# Substitutions in a minibinder against YkuV

Target, the thiol-disulfide oxidoreductase YkuV from Bacillales: MRLREELPDFPGITEWVNGQVSKADLQGERAVLVHFWSVSCYMCKESLPQINEWREKYADQGLKVIGIHMPRSEADTDIAKIKETIAQYELTHPVAIDNEMTTTDAFQNEYVPAYYLFDETMALRHFQAGEKGLNMVKKRLHRILGIEED

Starting minibinder, 66 residues: DQSDSSSKSRSLQDRFRERLEKAKEKFRQMQERREQGEDDEDEDQDELELEAMRGDVEEMEPLLNQ

Folding the sequences together gives this model.
Amino acid sequence: MRLREELPDFPGITEWVNGQVSKADLQGERAVLVHFWSVSCYMCKESLPQINEWREKYADQGLKVIGIHMPRSEADTDIAKIKETIAQYELTHPVAIDNEMTTTDAFQNEYVPAYYLFDETMALRHFQAGEKGLNMVKKRLHRILGIEED
Amino acid sequence: DQSDSSSKSRSLQDRFRERLEKAKEKFRQMQERREQGEDDEDEDQDELELEAMRGDVEEMEPLLNQ
Repeated sequence: MRLREELPDFPGITEWVNGQVSKADLQGERAVLVHFWSVSCYMCKESLPQINEWREKYADQGLKVIGIHMPRSEADTDIAKIKETIAQYELTHPVAIDNEMTTTDAFQNEYVPAYYLFDETMALRHFQAGEKGLNMVKKRLHRILGIEED
Repeated sequence: DQSDSSSKSRSLQDRFRERLEKAKEKFRQMQERREQGEDDEDEDQDELELEAMRGDVEEMEPLLNQ
């Protein structure tokens, strides 16, 4: 995706966990963070506690978090395993199971972990490949939410 | 011809294998460009993207090898 591109709809989702979300449901949020991950992805799972922290810390300031599970192998399409991992890592935000990779294709996402940050107009403000760049995502999030950095 | 390659009728294994090969090629191209000094305007982001692609390829390859 390119900067300023509008948040894609969520086509072809196999199953939603922790509630279903449409693009229309996101109107009124100040920021939307979409993160791509997989059960087979060690680096993704290492970053999930940080994503949980942001969900809790910035919810009152208008952050909405959505996870997209992108399979990397046929074994990764096991819905029971995906749900078990969601529970294990305490992902309480909506997670889309994208076994057909239709939403993955709509985002043009190529790898995991990946992070897409949208502003209140649903325009892409930051794309980040890899969990080692999460500090850059946080800085952009603070600018969108109007949070001063010390 | 190429417009039909995204059909649901392809095996998931074929899609995953194709994605791995595309990721390997993209990683190789990005690494070559950096060694030649091209696209240096945002070195921190390029390095992070290369590291992410390398990690993804390293984890995917064992999943798809038999």

Binder helix 1 lies against target residues 70–74, M101, D105 and E110. Helix 2 runs from target Q128 and K132 across Y111 to R72 and S73. All structures and binding outcomes here are computed, and none has been tested experimentally. Each mutant is compared with the parent sequence, the best design up to that point.

## Q45S + L63M

Binder Q45 hydrogen-bonds to target Q128 and touches M136, while L63 rests on target S40 and S73. Predicted binding is essentially unchanged, and the parent sequence stays. S45 loses its contacts and M63 adds target R72, so the effects may offset each other.

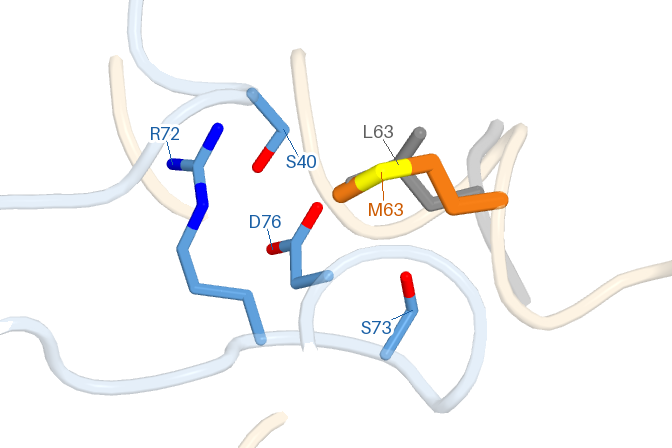
L63M beside target S40, R72 and S73, with the old side chain gray, the new one orange and target residues blue. Throughout, dashed lines are the polar contacts of just the one model drawn; the text goes by what most predictions agree on, which may be fewer bonds.

## A52V + D56N

Binder A52 touches target A129, and D56 forms a salt bridge with target R72 and contacts Y111. The mutant is predicted to bind better and becomes the parent sequence. V52 now meets target Y111. N56 hydrogen-bonds to both target R72 and the V112 backbone, probably because an amide can donate as well as accept hydrogen bonds. Either substitution could be responsible.

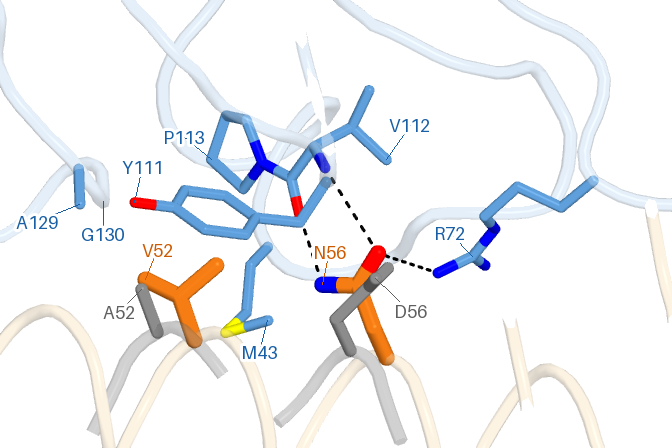
A52V and D56N with target R72, Y111, V112 and A129.

## F16W + L48M + E51Y

Binder F16 covers target residues 71–73 and M101. L48 and E51 both meet target K132, E51 through a salt bridge. Predicted binding is far weaker, and no reliable complex emerges. Added bulk and the lost charge are plausible causes, but cannot be separated.

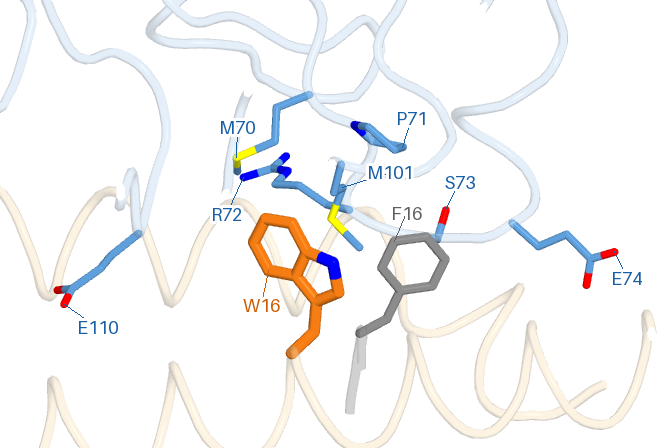
F16W overlaid on the parent structure, near target P71, R72, S73 and M101.

## Q13Y + F16I + E49L

Binder Q13 has no stable contact, F16 covers the target 71–73 loop, and E49 hydrogen-bonds to target Y111 and touches A129. The combination is predicted to impair binding and is dropped. Y13 only grazes target E74, I16 loses target P71 and M101, and L49 touches Y111 without a hydrogen bond. The thinner interface may explain the decline.

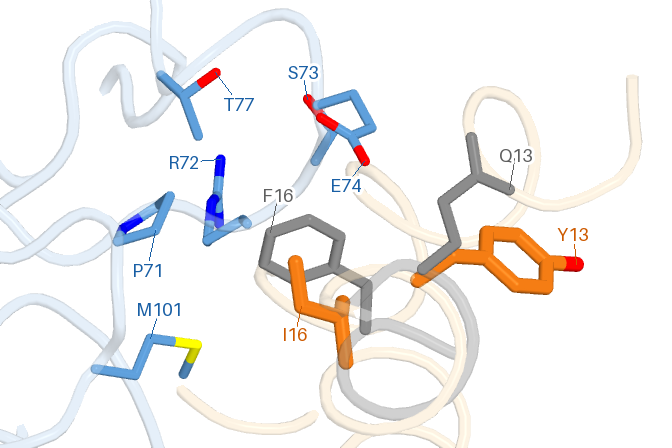
Q13Y and F16I with target P71, R72, S73, E74 and M101.

## E49R + V52A

Binder E49 and V52 both contact target Y111, with E49 also near the like-charged target E110. This mutant is predicted to bind more weakly. R49 only brushes the target, and A52 returns to target A129. Reduced coverage of Y111 probably outweighs any relief of repulsion.

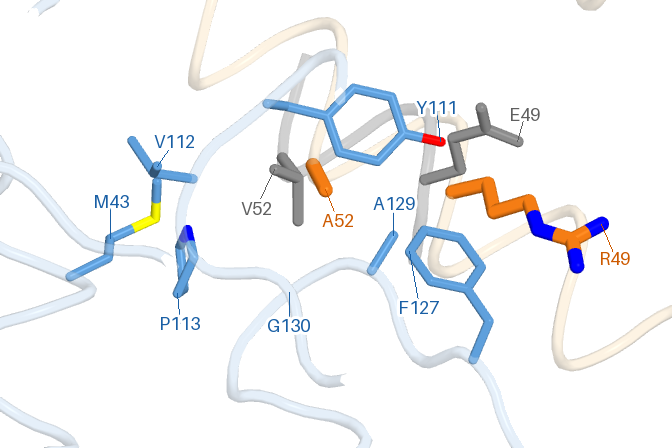
E49R and V52A with target Y111, F127 and A129.

## K26E

Binder K26, in helix 1, forms a salt bridge with target E110. Reversing its charge is predicted to impair binding. E26 hydrogen-bonds to target Y111, while binder E49 loses its hold on that ring. Placing an acid beside target E110 likely introduces repulsion.

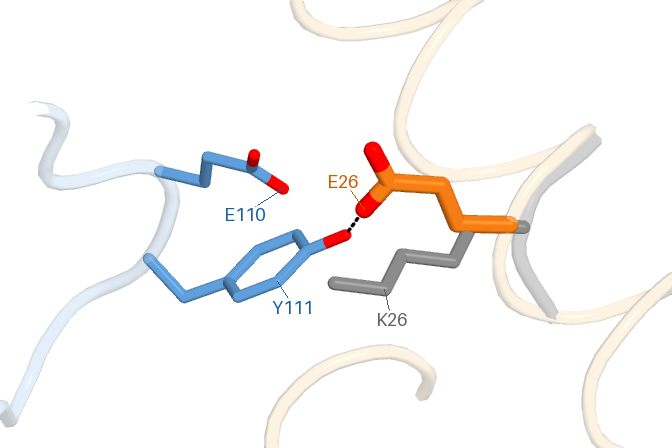
K26E with target E110 and Y111.

## M53I

Binder M53 lies against target Y111. The mutant is predicted to bind more tightly and is carried forward. I53 meets the same ring, where a branched, less flexible side chain may fit better. Binder E49 moves away from target E110 and loses Y111, suggesting that its hydrogen bond is dispensable.

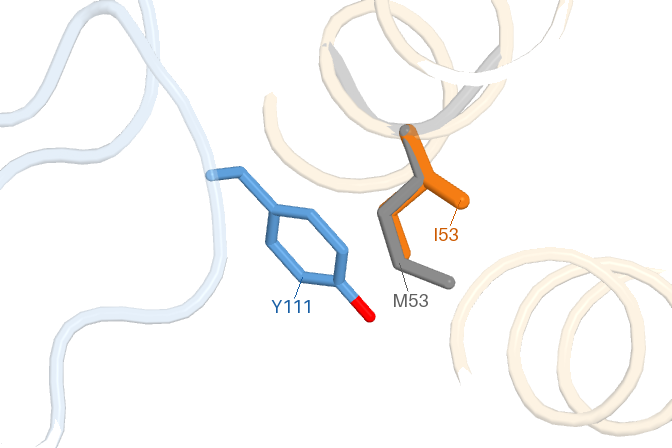
M53I beside target Y111.

## S3A + S5M + G55Q

Binder S3 and S5 make no lasting target contact, and G55 just reaches target M43 and R72. Predicted binding is stronger, so all three substitutions enter the parent sequence. A3 and M5 remain off the interface, Q55 settles against target M43, and binder E49 regains target Y111. The new packing may help, as may the higher helix propensity of all three replacements.

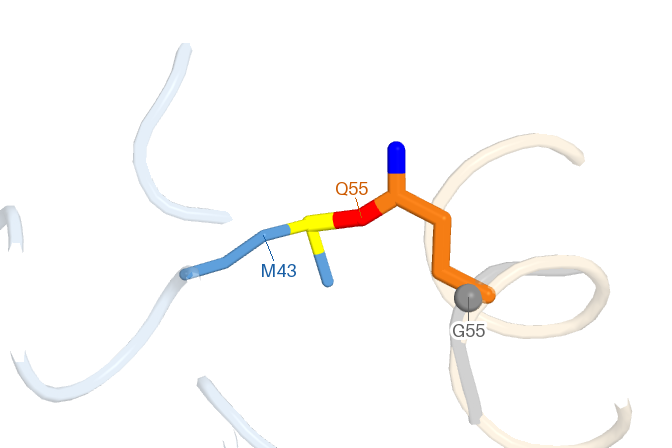
G55Q beside target M43.

## L48I

Binder L48 rests on target K132. Predicted binding stays about level, and leucine is retained. I48 keeps the contact, so either aliphatic shape seems to suit the lysine's hydrocarbon chain. The salt bridge from binder K26 to target E110 disappears without a net penalty.

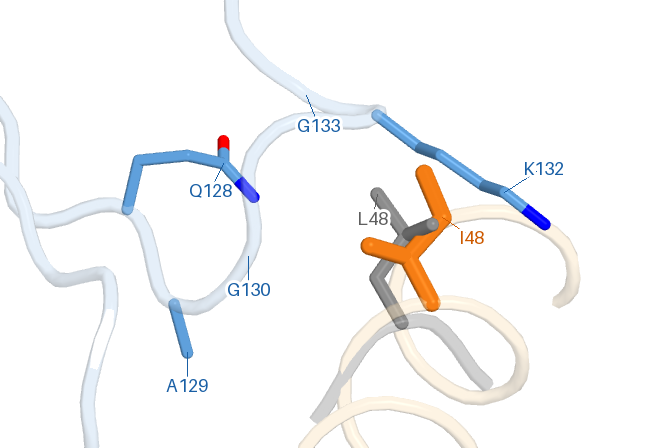
L48I with target G130, K132 and G133.

## F16L

Binder F16 spans target residues 71–74 and M101. The substitution leaves predicted binding much the same and is not adopted. L16 keeps target R72, S73 and M101, suggesting that an aromatic ring is unnecessary here.

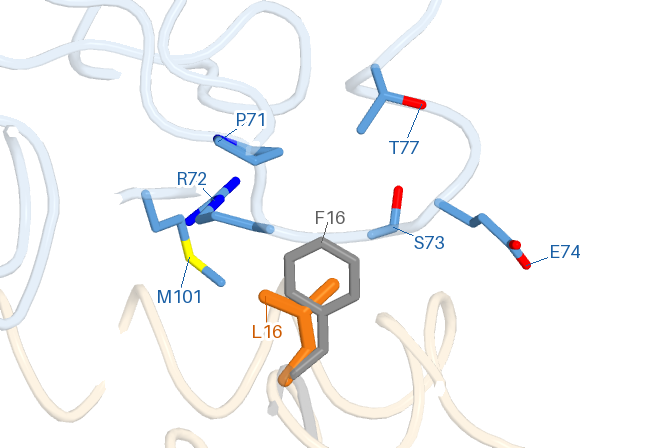
F16L with target P71, R72, S73, E74 and M101.

## R19K + Q45M + L63D

Binder R19 touches target M101 and hydrogen-bonds to the N109 backbone. Q45 bonds to target Q128, and L63 rests on target S73. The mutant is predicted to bind worse. K19 trades the backbone bond for a salt bridge with target D105, M45 lies on target Q128 and M136 without hydrogen bonding, and D63 loses contact. Binder F16 also loses much of its packing, so several losses could contribute.

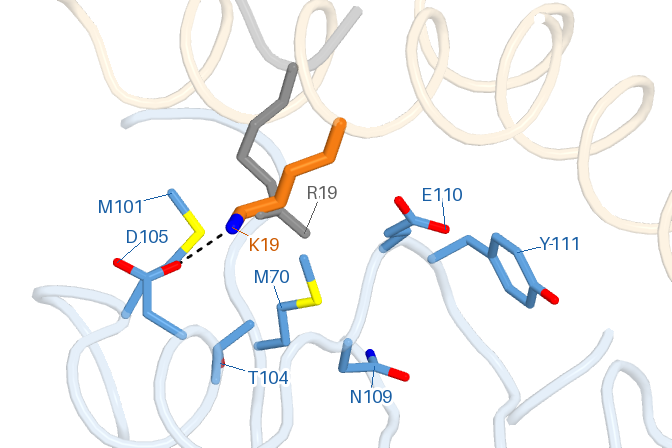
R19K with target M70, M101, D105, N109 and E110.

## Q45A + L63M

The parent's Q45 and L63 contact target Q128 and S73, respectively. Predicted binding is weaker with this pair. M63 adds target S40, but A45 has no partner, and binder E49 and V52 both lose target Y111. A looser fit along helix 2 is a possible cause.

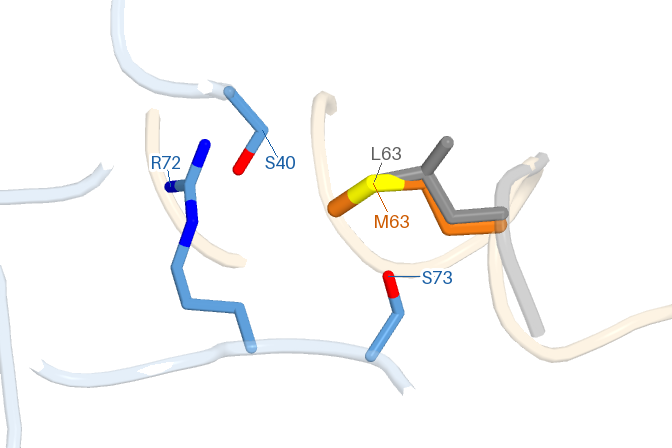
L63M with target S40, R72 and S73.

## Q45A

Here binder Q45, which bonds to target Q128, is replaced alone. This too is predicted to impair binding. Alanine makes no stable contact, so the lost hydrogen bond probably matters. Its loss was tolerated in Q45S + L63M, however, so the cost may depend on the replacement or the surrounding sequence.

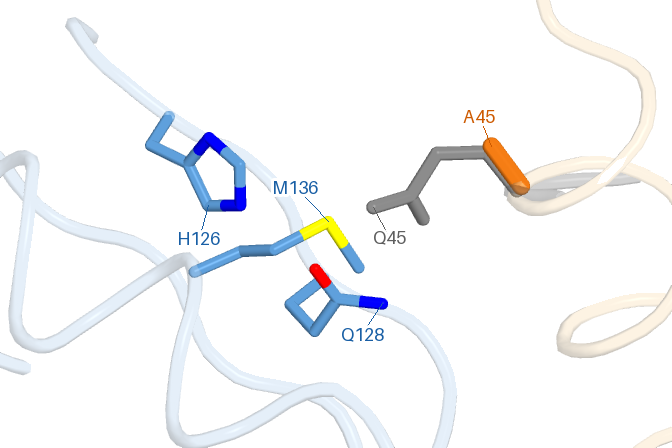
Q45A with target H126, Q128 and M136.

## S11A

Binder S11, in helix 1, has no persistent target contact. Predicted binding is effectively the same, and serine stays. A11 is likewise off the interface, consistent with a neutral change.

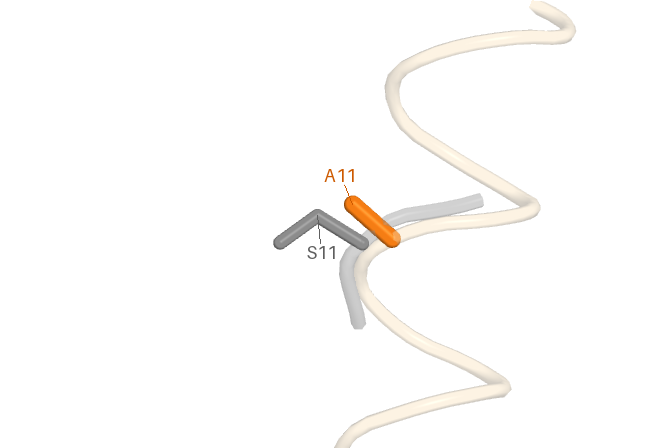
S11A, with no target residue close enough to draw.

## L48K + N56P + M60L

Binder L48 touches target K132, N56 bonds to target R72 and the V112 backbone, and M60 lies along target R72. The mutant is predicted to bind far worse, with no dependable binding arrangement. Proline would remove the amide and could disrupt helix 2, while K48 could repel target K132. No substitution can be singled out.

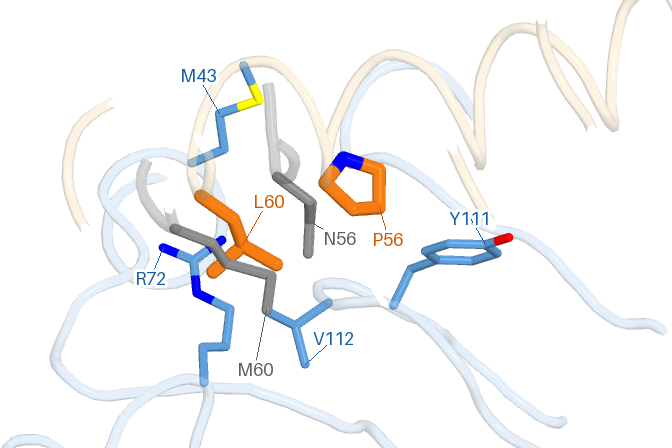
N56P and M60L with target M43, R72, Y111 and V112.

## L48E

Binder L48, against target K132, is now exchanged for an acid. The mutant is predicted to bind much more weakly. E48 hydrogen-bonds to the backbone of target K132 and G133 rather than forming a salt bridge. Binder Q45 loses target Q128, and E49 no longer packs against target Y111. Charge at this hydrophobic contact may carry a desolvation cost and shift the helix.

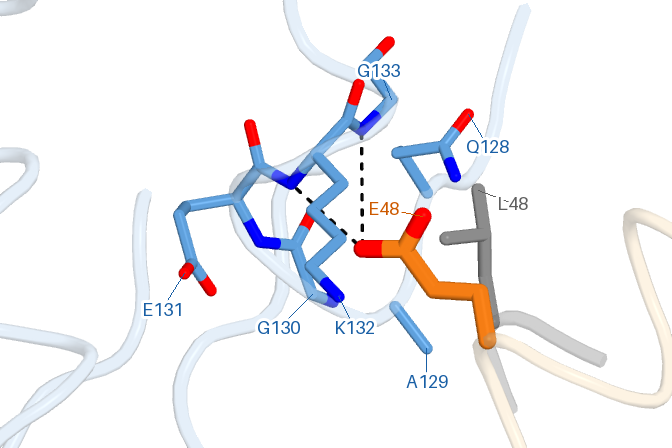
L48E with target Q128, G130, K132 and G133.

## R19Y

Binder R19 contacts target M101 and the N109 backbone. Tyrosine is predicted to impair binding, and arginine is kept. Y19 touches target M70, M101 and T104 and hydrogen-bonds to D105. Like K19, it lacks the N109 bond, which may matter more than the added contacts.

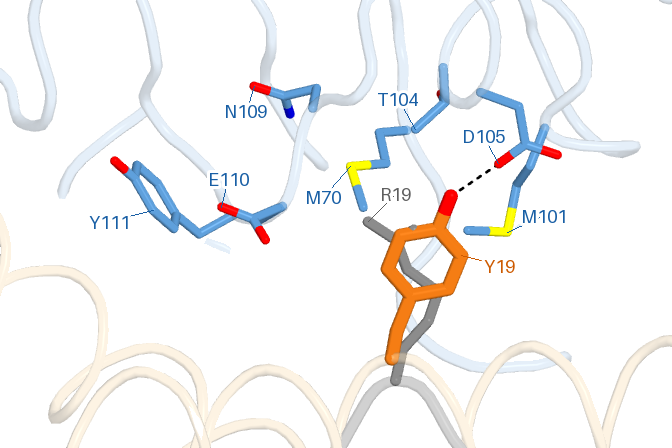
R19Y with target M70, M101, T104, D105 and N109.

## The best design and what the predictions favor

The best design carries S3A + S5M + A52V + M53I + G55Q + D56N and is predicted to bind far better than the starting minibinder.

Its sequence: DQADMSSKSRSLQDRFRERLEKAKEKFRQMQERREQGEDDEDEDQDELELEVIRQNVEEMEPLLNQ

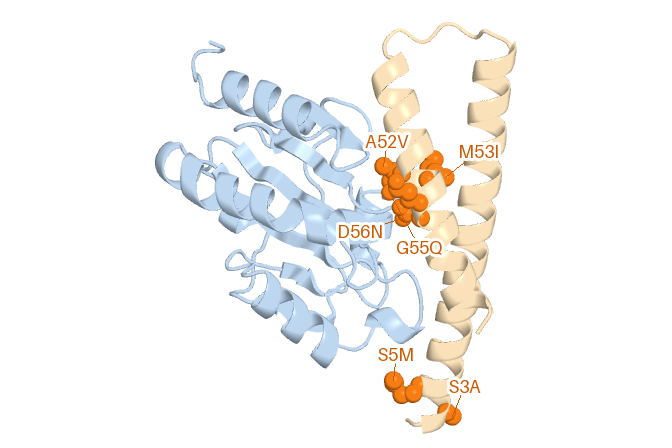
The final complex, with the target pale blue, the binder pale orange and the substituted side chains as orange spheres.

On helix 2, the predictions favor branched hydrophobic residues at binder positions 52 and 53 against target Y111, an amide at 56 linking target R72 to the V112 backbone, and glutamine at 55 against target M43. Of these, only I53 was introduced alone. Binder position 45 favors glutamine for target Q128, and 48 favors leucine or isoleucine against target K132. Binder E59, M60, L63 and L64 complete the modelled contact with target R72 and S73.

On helix 1, the predictions favor phenylalanine or leucine at 16, arginine at 19 for the target N109 backbone, and lysine at 26 near target E110. Binder R15, never varied, pairs with target D105.

Acids at binder positions 26 and 48, tyrosine at 19 and alanine at 45 are each predicted to impair binding. Proline at 56 and the bulky F16W + L48M + E51Y set also look best avoided, although that evidence comes only from combined substitutions.